Q: What is the starting design, and how does it sit?

A: It is a 78-residue helical minibinder against an acyl carrier protein from Actinomycetes bacterium. Every structure here, and every gain or loss in binding, is a computational estimate rather than a measurement.

Target: MTDVESRIRDFIREEILFRRRSVVLTADTELGNGLMDSLGMARLISFLEQEFDIEIEHADLVPANFSTVRDIEALISRKLEAA

Starting binder: MEEVVRRLREMLERNRERVRREGATPLDELLLRAAEEFIRAVEEGEEEALRIVAEGLRERNDEMMLNVGIVFRARRLQ

Predicted structure:
Amino acid sequence: MTDVESRIRDFIREEILFRRRSVVLTADTELGNGLMDSLGMARLISFLEQEFDIEIEHADLVPANFSTVRDIEALISRKLEAA
Amino acid sequence: MEEVVRRLREMLERNRERVRREGATPLDELLLRAAEEFIRAVEEGEEEALRIVAEGLRERNDEMMLNVGIVFRARRLQ
């Protein structure tokens, strides 16, 4: 588990899913399967930009990049390498 | 386009209800305002809002459509 991955999981667990403690959140848990609503996802995107000092562009906002924490971590790594 | 707007408003109401139930923060209030402004932009035919809707329809992903719309509008508000 990478540092980036763990920071993303911690945010989701503590700030988005804080009232759903029975949910098991792993790097491969499907985020769009009713786990988060659109407002929760928007909060996550704001966190990612601020936490990692990146800009998530419209072209990045596709389902494949946000299906799991692992997918998000891969996106973040790509953005950090391009910076 | 009336059908898409109806679906977006239904989704927004479900998000609003959850936030009220769990306790709204100042960030939640900003994002809820951004969501309303995005949906209004779709109703008014704003070009960027329509592009977001078109992409969401192509991907068959109403949740992504709304969350992208929220993020894009929130940047304009702050």

Binder helices 1 and 2 lie against target Asp37, Leu39 and Arg43. Helix 4 runs along the target helix bearing Ser38, Met41, Ala42 and Ile45, and reaches target Leu61 to Pro63. All mutations are in the binder.

Q: The first candidate changes arginine 18 to serine, leucine 27 to isoleucine and glutamate 63 to alanine. What happens?

A: Arg18 in helix 1 forms a salt bridge with target Asp37, Leu27 in helix 2 grazes target Arg43, and the backbone of Glu63 in helix 4 hydrogen-bonds to target Ser38. Predicted binding is weaker. No reliable pose emerges, though serine cannot supply that salt bridge.

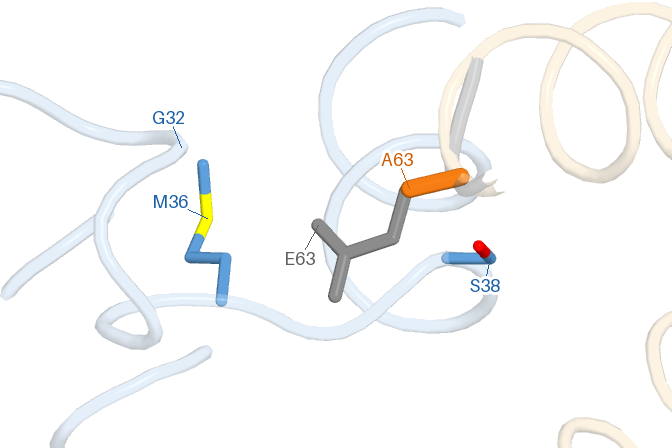
Glutamate 63 to alanine, laid onto the earlier pose near target Gly32, Met36 and Ser38, with the old side chain gray, the new orange and the target blue. In every panel, a dashed line is a polar contact in that particular model; the discussion ignores those that don't recur across predictions.

Q: What about glutamate 22 to alanine with glutamate 63 to threonine?

A: Glu22 in helix 1 touches target Arg19 and bonds to it through the backbone, while Glu63 meets target Ser38. The candidate ranks lower. Its placement is uncertain, leaving the cause open.

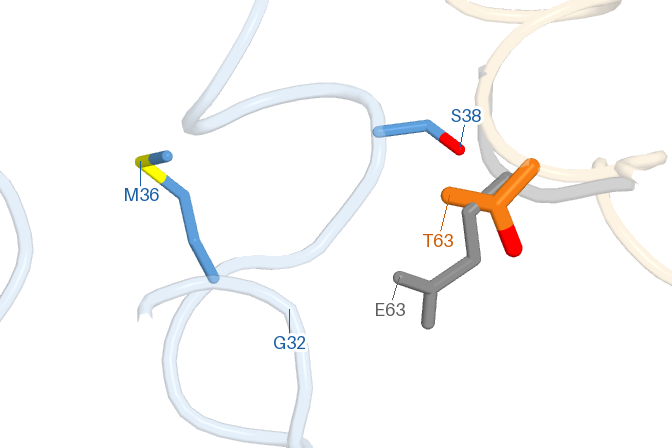
Glutamate 63 to threonine near target Gly32, Met36 and Ser38.

Q: And glutamate 22 to aspartate, leucine 27 to phenylalanine and leucine 32 to methionine?

A: The originals touch target Arg19, Arg43 and Leu39, respectively. Predicted affinity is lower. Charge is preserved, so shape may matter, but there is no dependable pose to check.

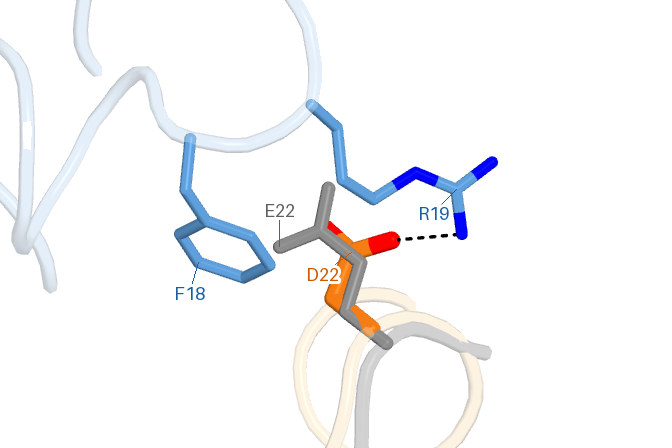
Glutamate 22 to aspartate near target Phe18 and Arg19.

Q: How do leucine 66 to phenylalanine and arginine 75 to tyrosine fare?

A: In helix 4, Leu66 rests on target Ser38, while Arg75 pairs with target Glu49 and hydrogen-bonds to the target's Ile56 backbone. This candidate is predicted to bind more weakly. Its pose is unresolved, but losing the charge pair may contribute.

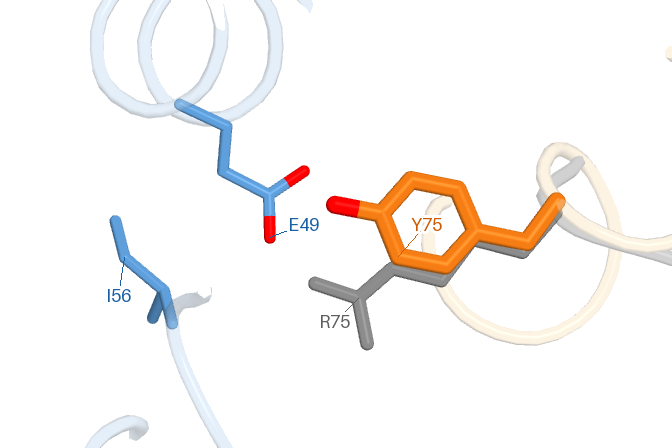
Arginine 75 to tyrosine, laid onto the earlier pose near target Glu49 and Ile56.

Q: What about asparagine 15 to methionine with glutamate 22 to phenylalanine?

A: Asn15 in helix 1 touches target Asp37 and Leu39, hydrogen-bonding to the latter's backbone, and Glu22 meets target Arg19. The pair ranks lower. No clear pose results, though methionine lacks the amide suited to that bond.

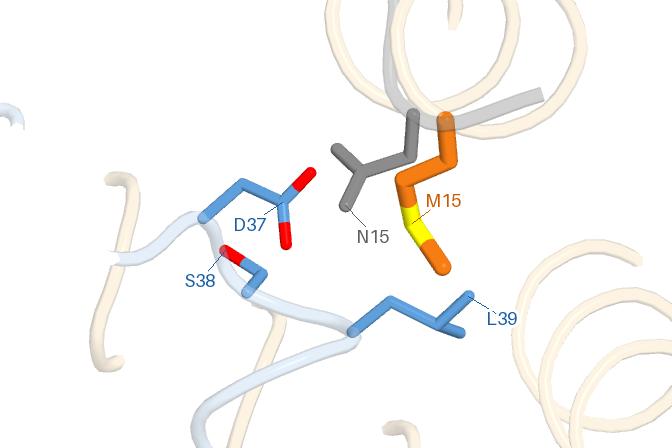
Asparagine 15 to methionine, laid onto the earlier pose near target Asp37, Ser38 and Leu39.

Q: And asparagine 15 to leucine, methionine 64 to glutamate and arginine 73 to phenylalanine?

A: Asn15 bonds to the target backbone, Met64 in helix 4 covers target Val62 and Pro63, and Arg73 has no steady partner. Predicted binding is weaker. The pose is unreliable, but a charge plausibly suits that nonpolar patch poorly.

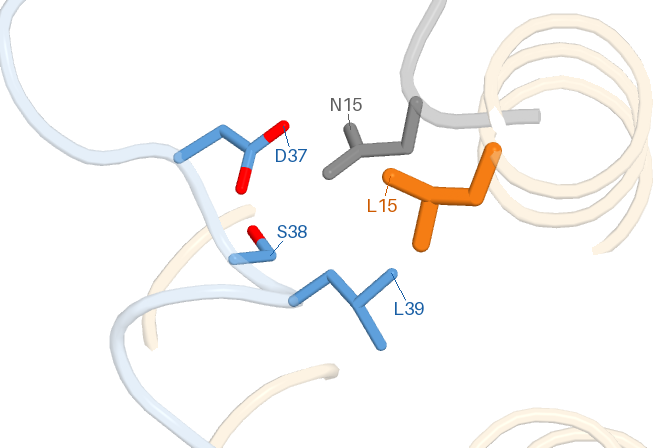
Asparagine 15 to leucine near target Asp37, Ser38 and Leu39.

Q: What follows from leucine 32 to arginine, asparagine 61 to isoleucine and arginine 75 to glutamine?

A: Leu32 leans on target Leu39, the binder's loop residue Asn61 brushes target Pro63, and Arg75 pairs with target Glu49. Predicted affinity is far lower. Without a trustworthy pose, a charge beside Leu39 and the missing salt bridge are only suspects.

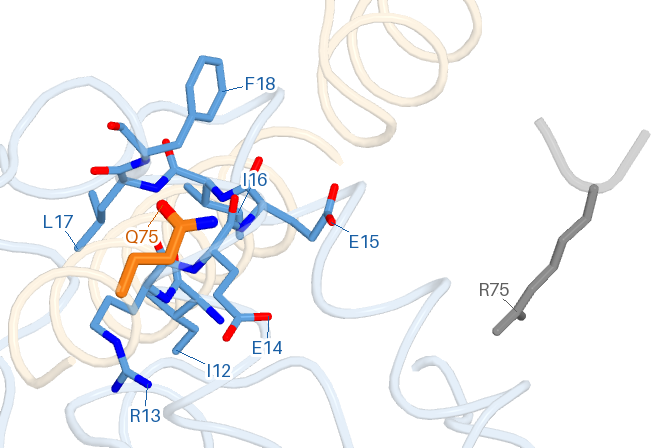
Arginine 75 to glutamine, laid onto the earlier pose, with target Ile12 through Phe18 drawn.

Q: What about glutamate 46 to aspartate with asparagine 67 to leucine?

A: Glu46, in a loop, makes no lasting contact, and Asn67 in helix 4 touches target Ser38 and Met41. Predicted binding is far stronger, and this replaces the starting design as the running best. Leu67 nestles against target Met41, Ala42 and Ile45, while Asp46 stays clear. Elsewhere, binder Val19, Val68 and Val71 gain target Leu39, His58 and Leu61, respectively. Matching a hydrophobic side chain to a hydrophobic patch is the likely reason, though neither mutation appears alone.

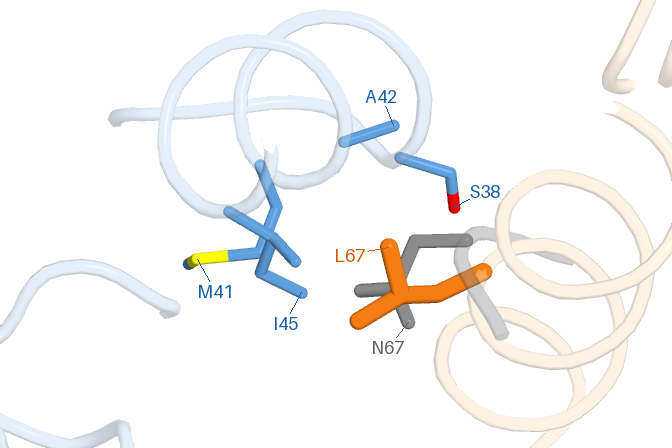
Asparagine 67 to leucine near target Ser38, Met41, Ala42 and Ile45.

Q: And glutamate 48 to leucine with arginine 73 to phenylalanine?

A: Neither Glu48 in helix 3 nor Arg73 in helix 4 steadily touches the target. The candidate ranks higher and becomes the running best. The new residues stay off the target too, so contacts do not explain the gain.

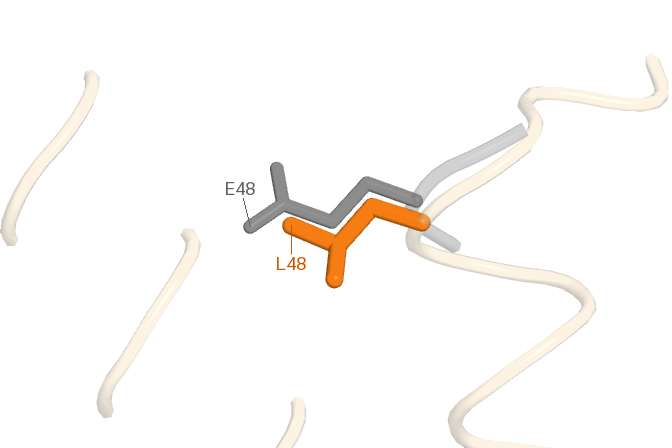
Glutamate 48 to leucine, with no target residue close enough to draw.

Q: How do arginine 18 to glutamine, leucine 27 to glutamate and glutamate 63 to glutamine fare?

A: Arg18 pairs with target Asp37, Leu27 now rests on target Arg43, and Glu63 has two hydrogen bonds to target Ser38. The candidate is predicted to bind far more weakly. Glu27 gains a salt bridge to Arg43, but Gln18 loses Asp37, and Gln63 trades one Ser38 bond for the target's Met36 backbone. The new bonds apparently cannot repay the losses.

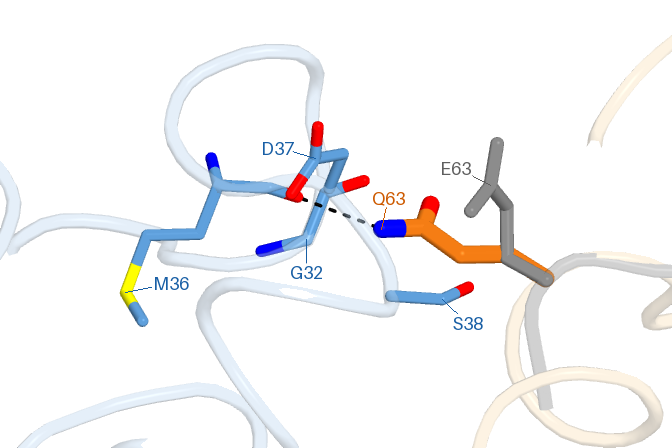
Glutamate 63 to glutamine near target Gly32, Met36, Asp37 and Ser38.

Q: What about arginine 18 to methionine with phenylalanine 72 to methionine?

A: Arg18 holds target Asp37, and Phe72 in helix 4 lies against target His58 and Leu61. Predicted affinity is lower. Met18 has no steady partner and Met72 keeps only His58, so lost charge pairing and thinner packing may both count.

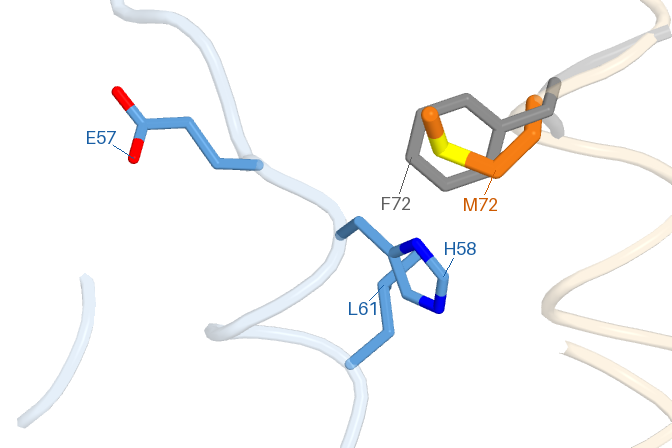
Phenylalanine 72 to methionine near target Glu57, His58 and Leu61.

Q: And arginine 18 to phenylalanine with glutamate 55 to lysine?

A: Arg18 has its salt bridge, while binder Glu55 in helix 3 has no regular contact. This ranks far lower. Lys55 reaches target His58, but Phe18 leaves target Asp37 unpaired, and binder Val19 and Ile70 lose target Leu39. A ring probably cannot substitute for the charge.

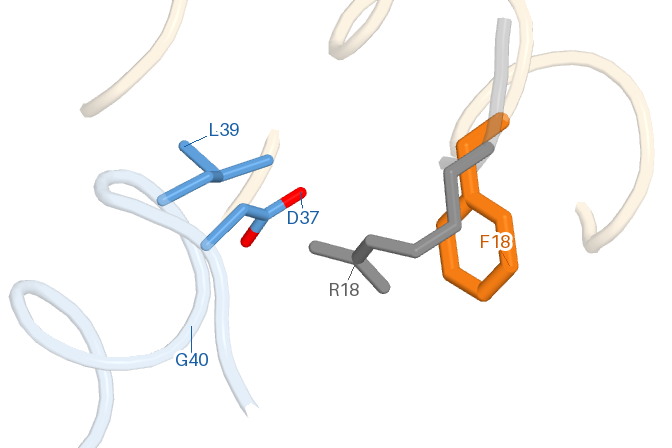
Arginine 18 to phenylalanine near target Asp37, Leu39 and Gly40.

Q: What happens with asparagine 15 to tyrosine and arginine 18 to glutamate?

A: Both originals touch target Asp37, and Asn15 also bonds to the target's Leu39 backbone. Predicted binding is far weaker. Tyr15 bonds to the target's Ser38 backbone instead, while Glu18 puts a negative charge beside Asp37, likely turning attraction into repulsion.

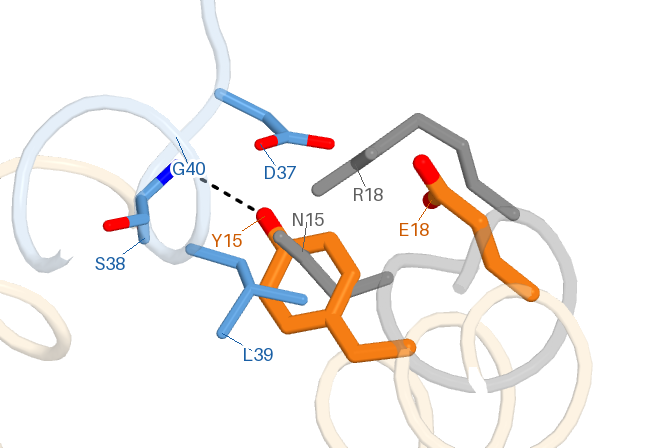
Asparagine 15 to tyrosine and arginine 18 to glutamate near target Asp37 through Gly40.

Q: And arginine 18 to lysine with leucine 67 to alanine?

A: Arg18 pairs with target Asp37, and Leu67 covers target Met41, Ala42 and Ile45. The candidate ranks lower. Lys18 keeps the salt bridge but sits near target Arg43, a like charge. Ala67 touches only target Ser38 and Met41, and is probably too small to fill the patch.

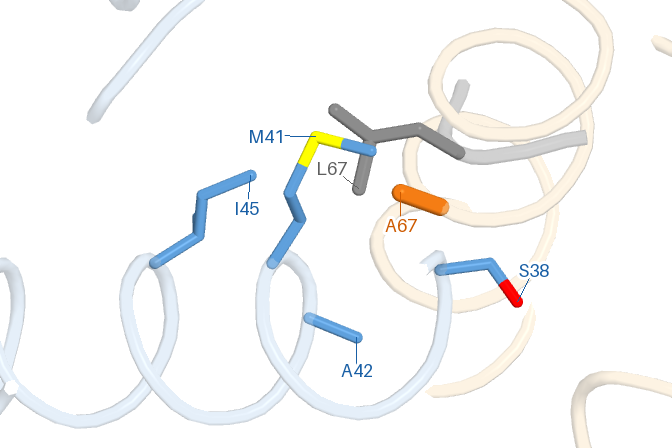
Leucine 67 to alanine near target Ser38, Met41, Ala42 and Ile45.

Q: What about arginine 20 to glutamate, leucine 27 to arginine and alanine 34 to glycine?

A: Of these binder residues in helices 1 and 2, only Leu27 steadily touches the target, at Arg43. The candidate is predicted to bind more tightly and becomes the running best. Arg27 hydrogen-bonds to target Ser46, and binder Asn15 adds a bond to the target's Ser38 backbone. These bonds may explain the gain, although Glu20 and Gly34 could act indirectly.

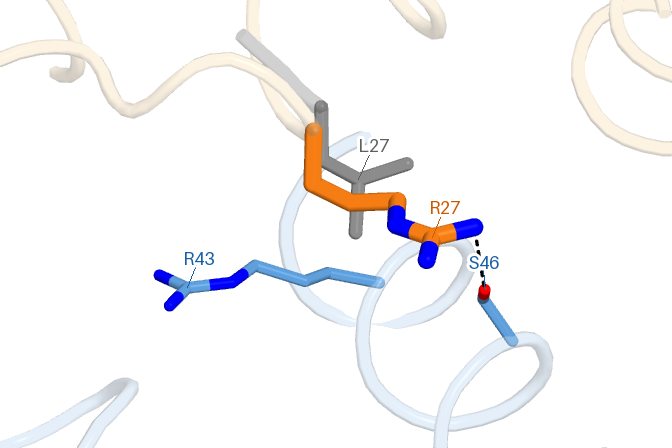
Leucine 27 to arginine near target Arg43 and Ser46.

Q: How do methionine 64 to isoleucine, leucine 67 to tyrosine and isoleucine 70 to valine fare?

A: Along helix 4, Met64 covers target Val62 and Pro63, Leu67 covers target Met41, Ala42 and Ile45, and Ile70 meets target Ser38, Leu39 and Ala42. Predicted affinity is far lower. Ile64 loses Val62, Tyr67 trades Ala42 for Ser38, and Val70 retains only Ala42. Together they seem to spoil a close fit.

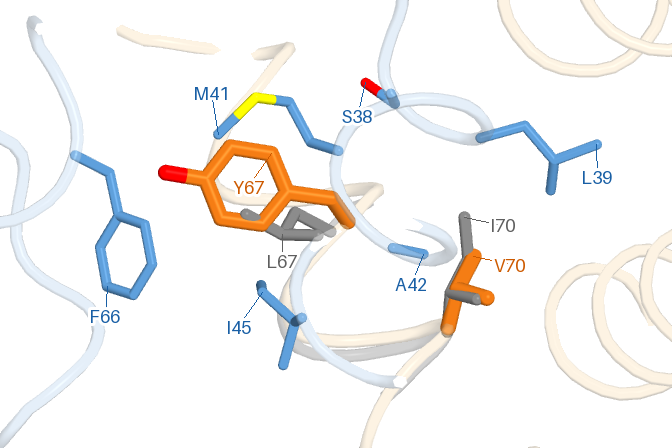
Leucine 67 to tyrosine and isoleucine 70 to valine near target Ser38, Leu39, Met41, Ala42, Ile45 and Phe66.

Q: And valine 19 to leucine with valine 68 to methionine?

A: Binder Val19 touches target Leu39, and Val68 touches target His58 and Leu61. Predicted binding is weaker. Both replacements keep those partners, but binder Leu31 loses Leu39, perhaps because extra bulk shifts the packing.

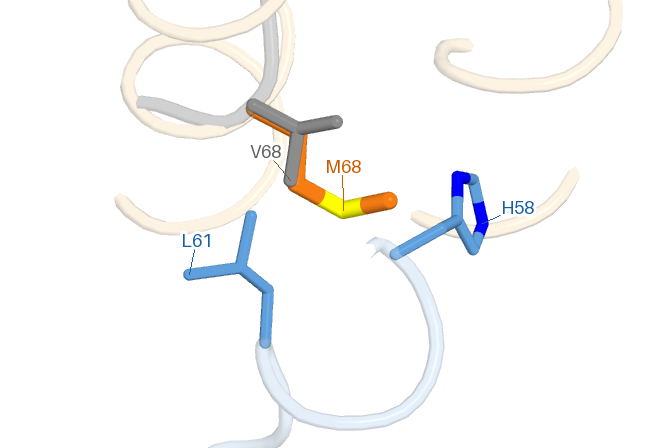
Valine 68 to methionine near target His58 and Leu61.

Q: What about asparagine 15 to methionine, leucine 31 to isoleucine and arginine 75 to glycine?

A: Asn15 bonds to the target's Ser38 and Leu39 backbone, Leu31 in helix 2 rests on target Leu39, Ala42 and Arg43, and Arg75 holds target Glu49 and Ile56. This ranks far lower. Ile31 keeps its partners, but Met15 merely touches Leu39 and Gly75 has no steady contact. Losing both polar anchors is the likely cause.

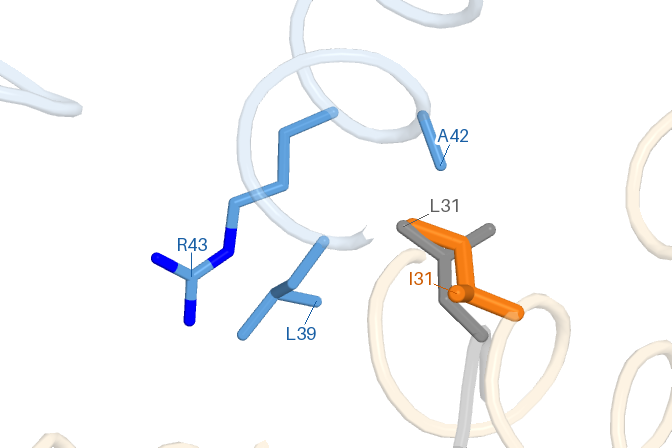
Leucine 31 to isoleucine near target Leu39, Ala42 and Arg43.

Q: Which design ranks highest overall?

A: The one carrying Glu20, Arg27, Gly34, Asp46, Leu48, Leu67 and Phe73. It ranks far higher than the start, with a confidently predicted interface.

Final binder: MEEVVRRLREMLERNRERVEREGATPRDELLLRGAEEFIRAVEEGDELALRIVAEGLRERNDEMMLLVGIVFFARRLQ

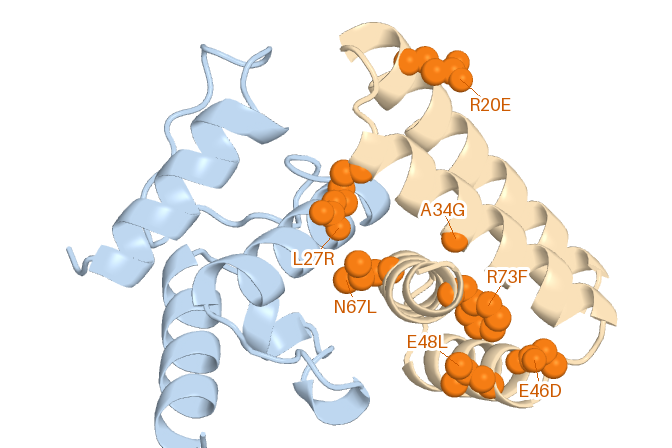
The whole final complex, with the target pale blue, the binder pale orange and side chains that differ from the start as orange spheres.

Q: What does this target want from a binder?

A: The predictions favor a closely fitted hydrophobic center, with Leu67 on target Met41, Ala42 and Ile45. Binder Val19, Leu31, Leu32 and Ile70 surround target Leu39, while Met64, Val68, Val71 and Phe72 cover the stretch from target His58 to Pro63.

Around that center they favor polar partners: Asn15 for the target backbone, Arg18 for target Asp37, Arg27 for target Ser46, Glu63 for target Ser38 and Arg75 for target Glu49.

Because mutations always come in groups, each position's role is an inference. Still, the predictions argue against removing the positive charge at binder position 18 or 75, replacing Asn15 with a hydrophobic or aromatic residue, putting charges on the nonpolar patches, and making Leu67 much smaller or bulkier.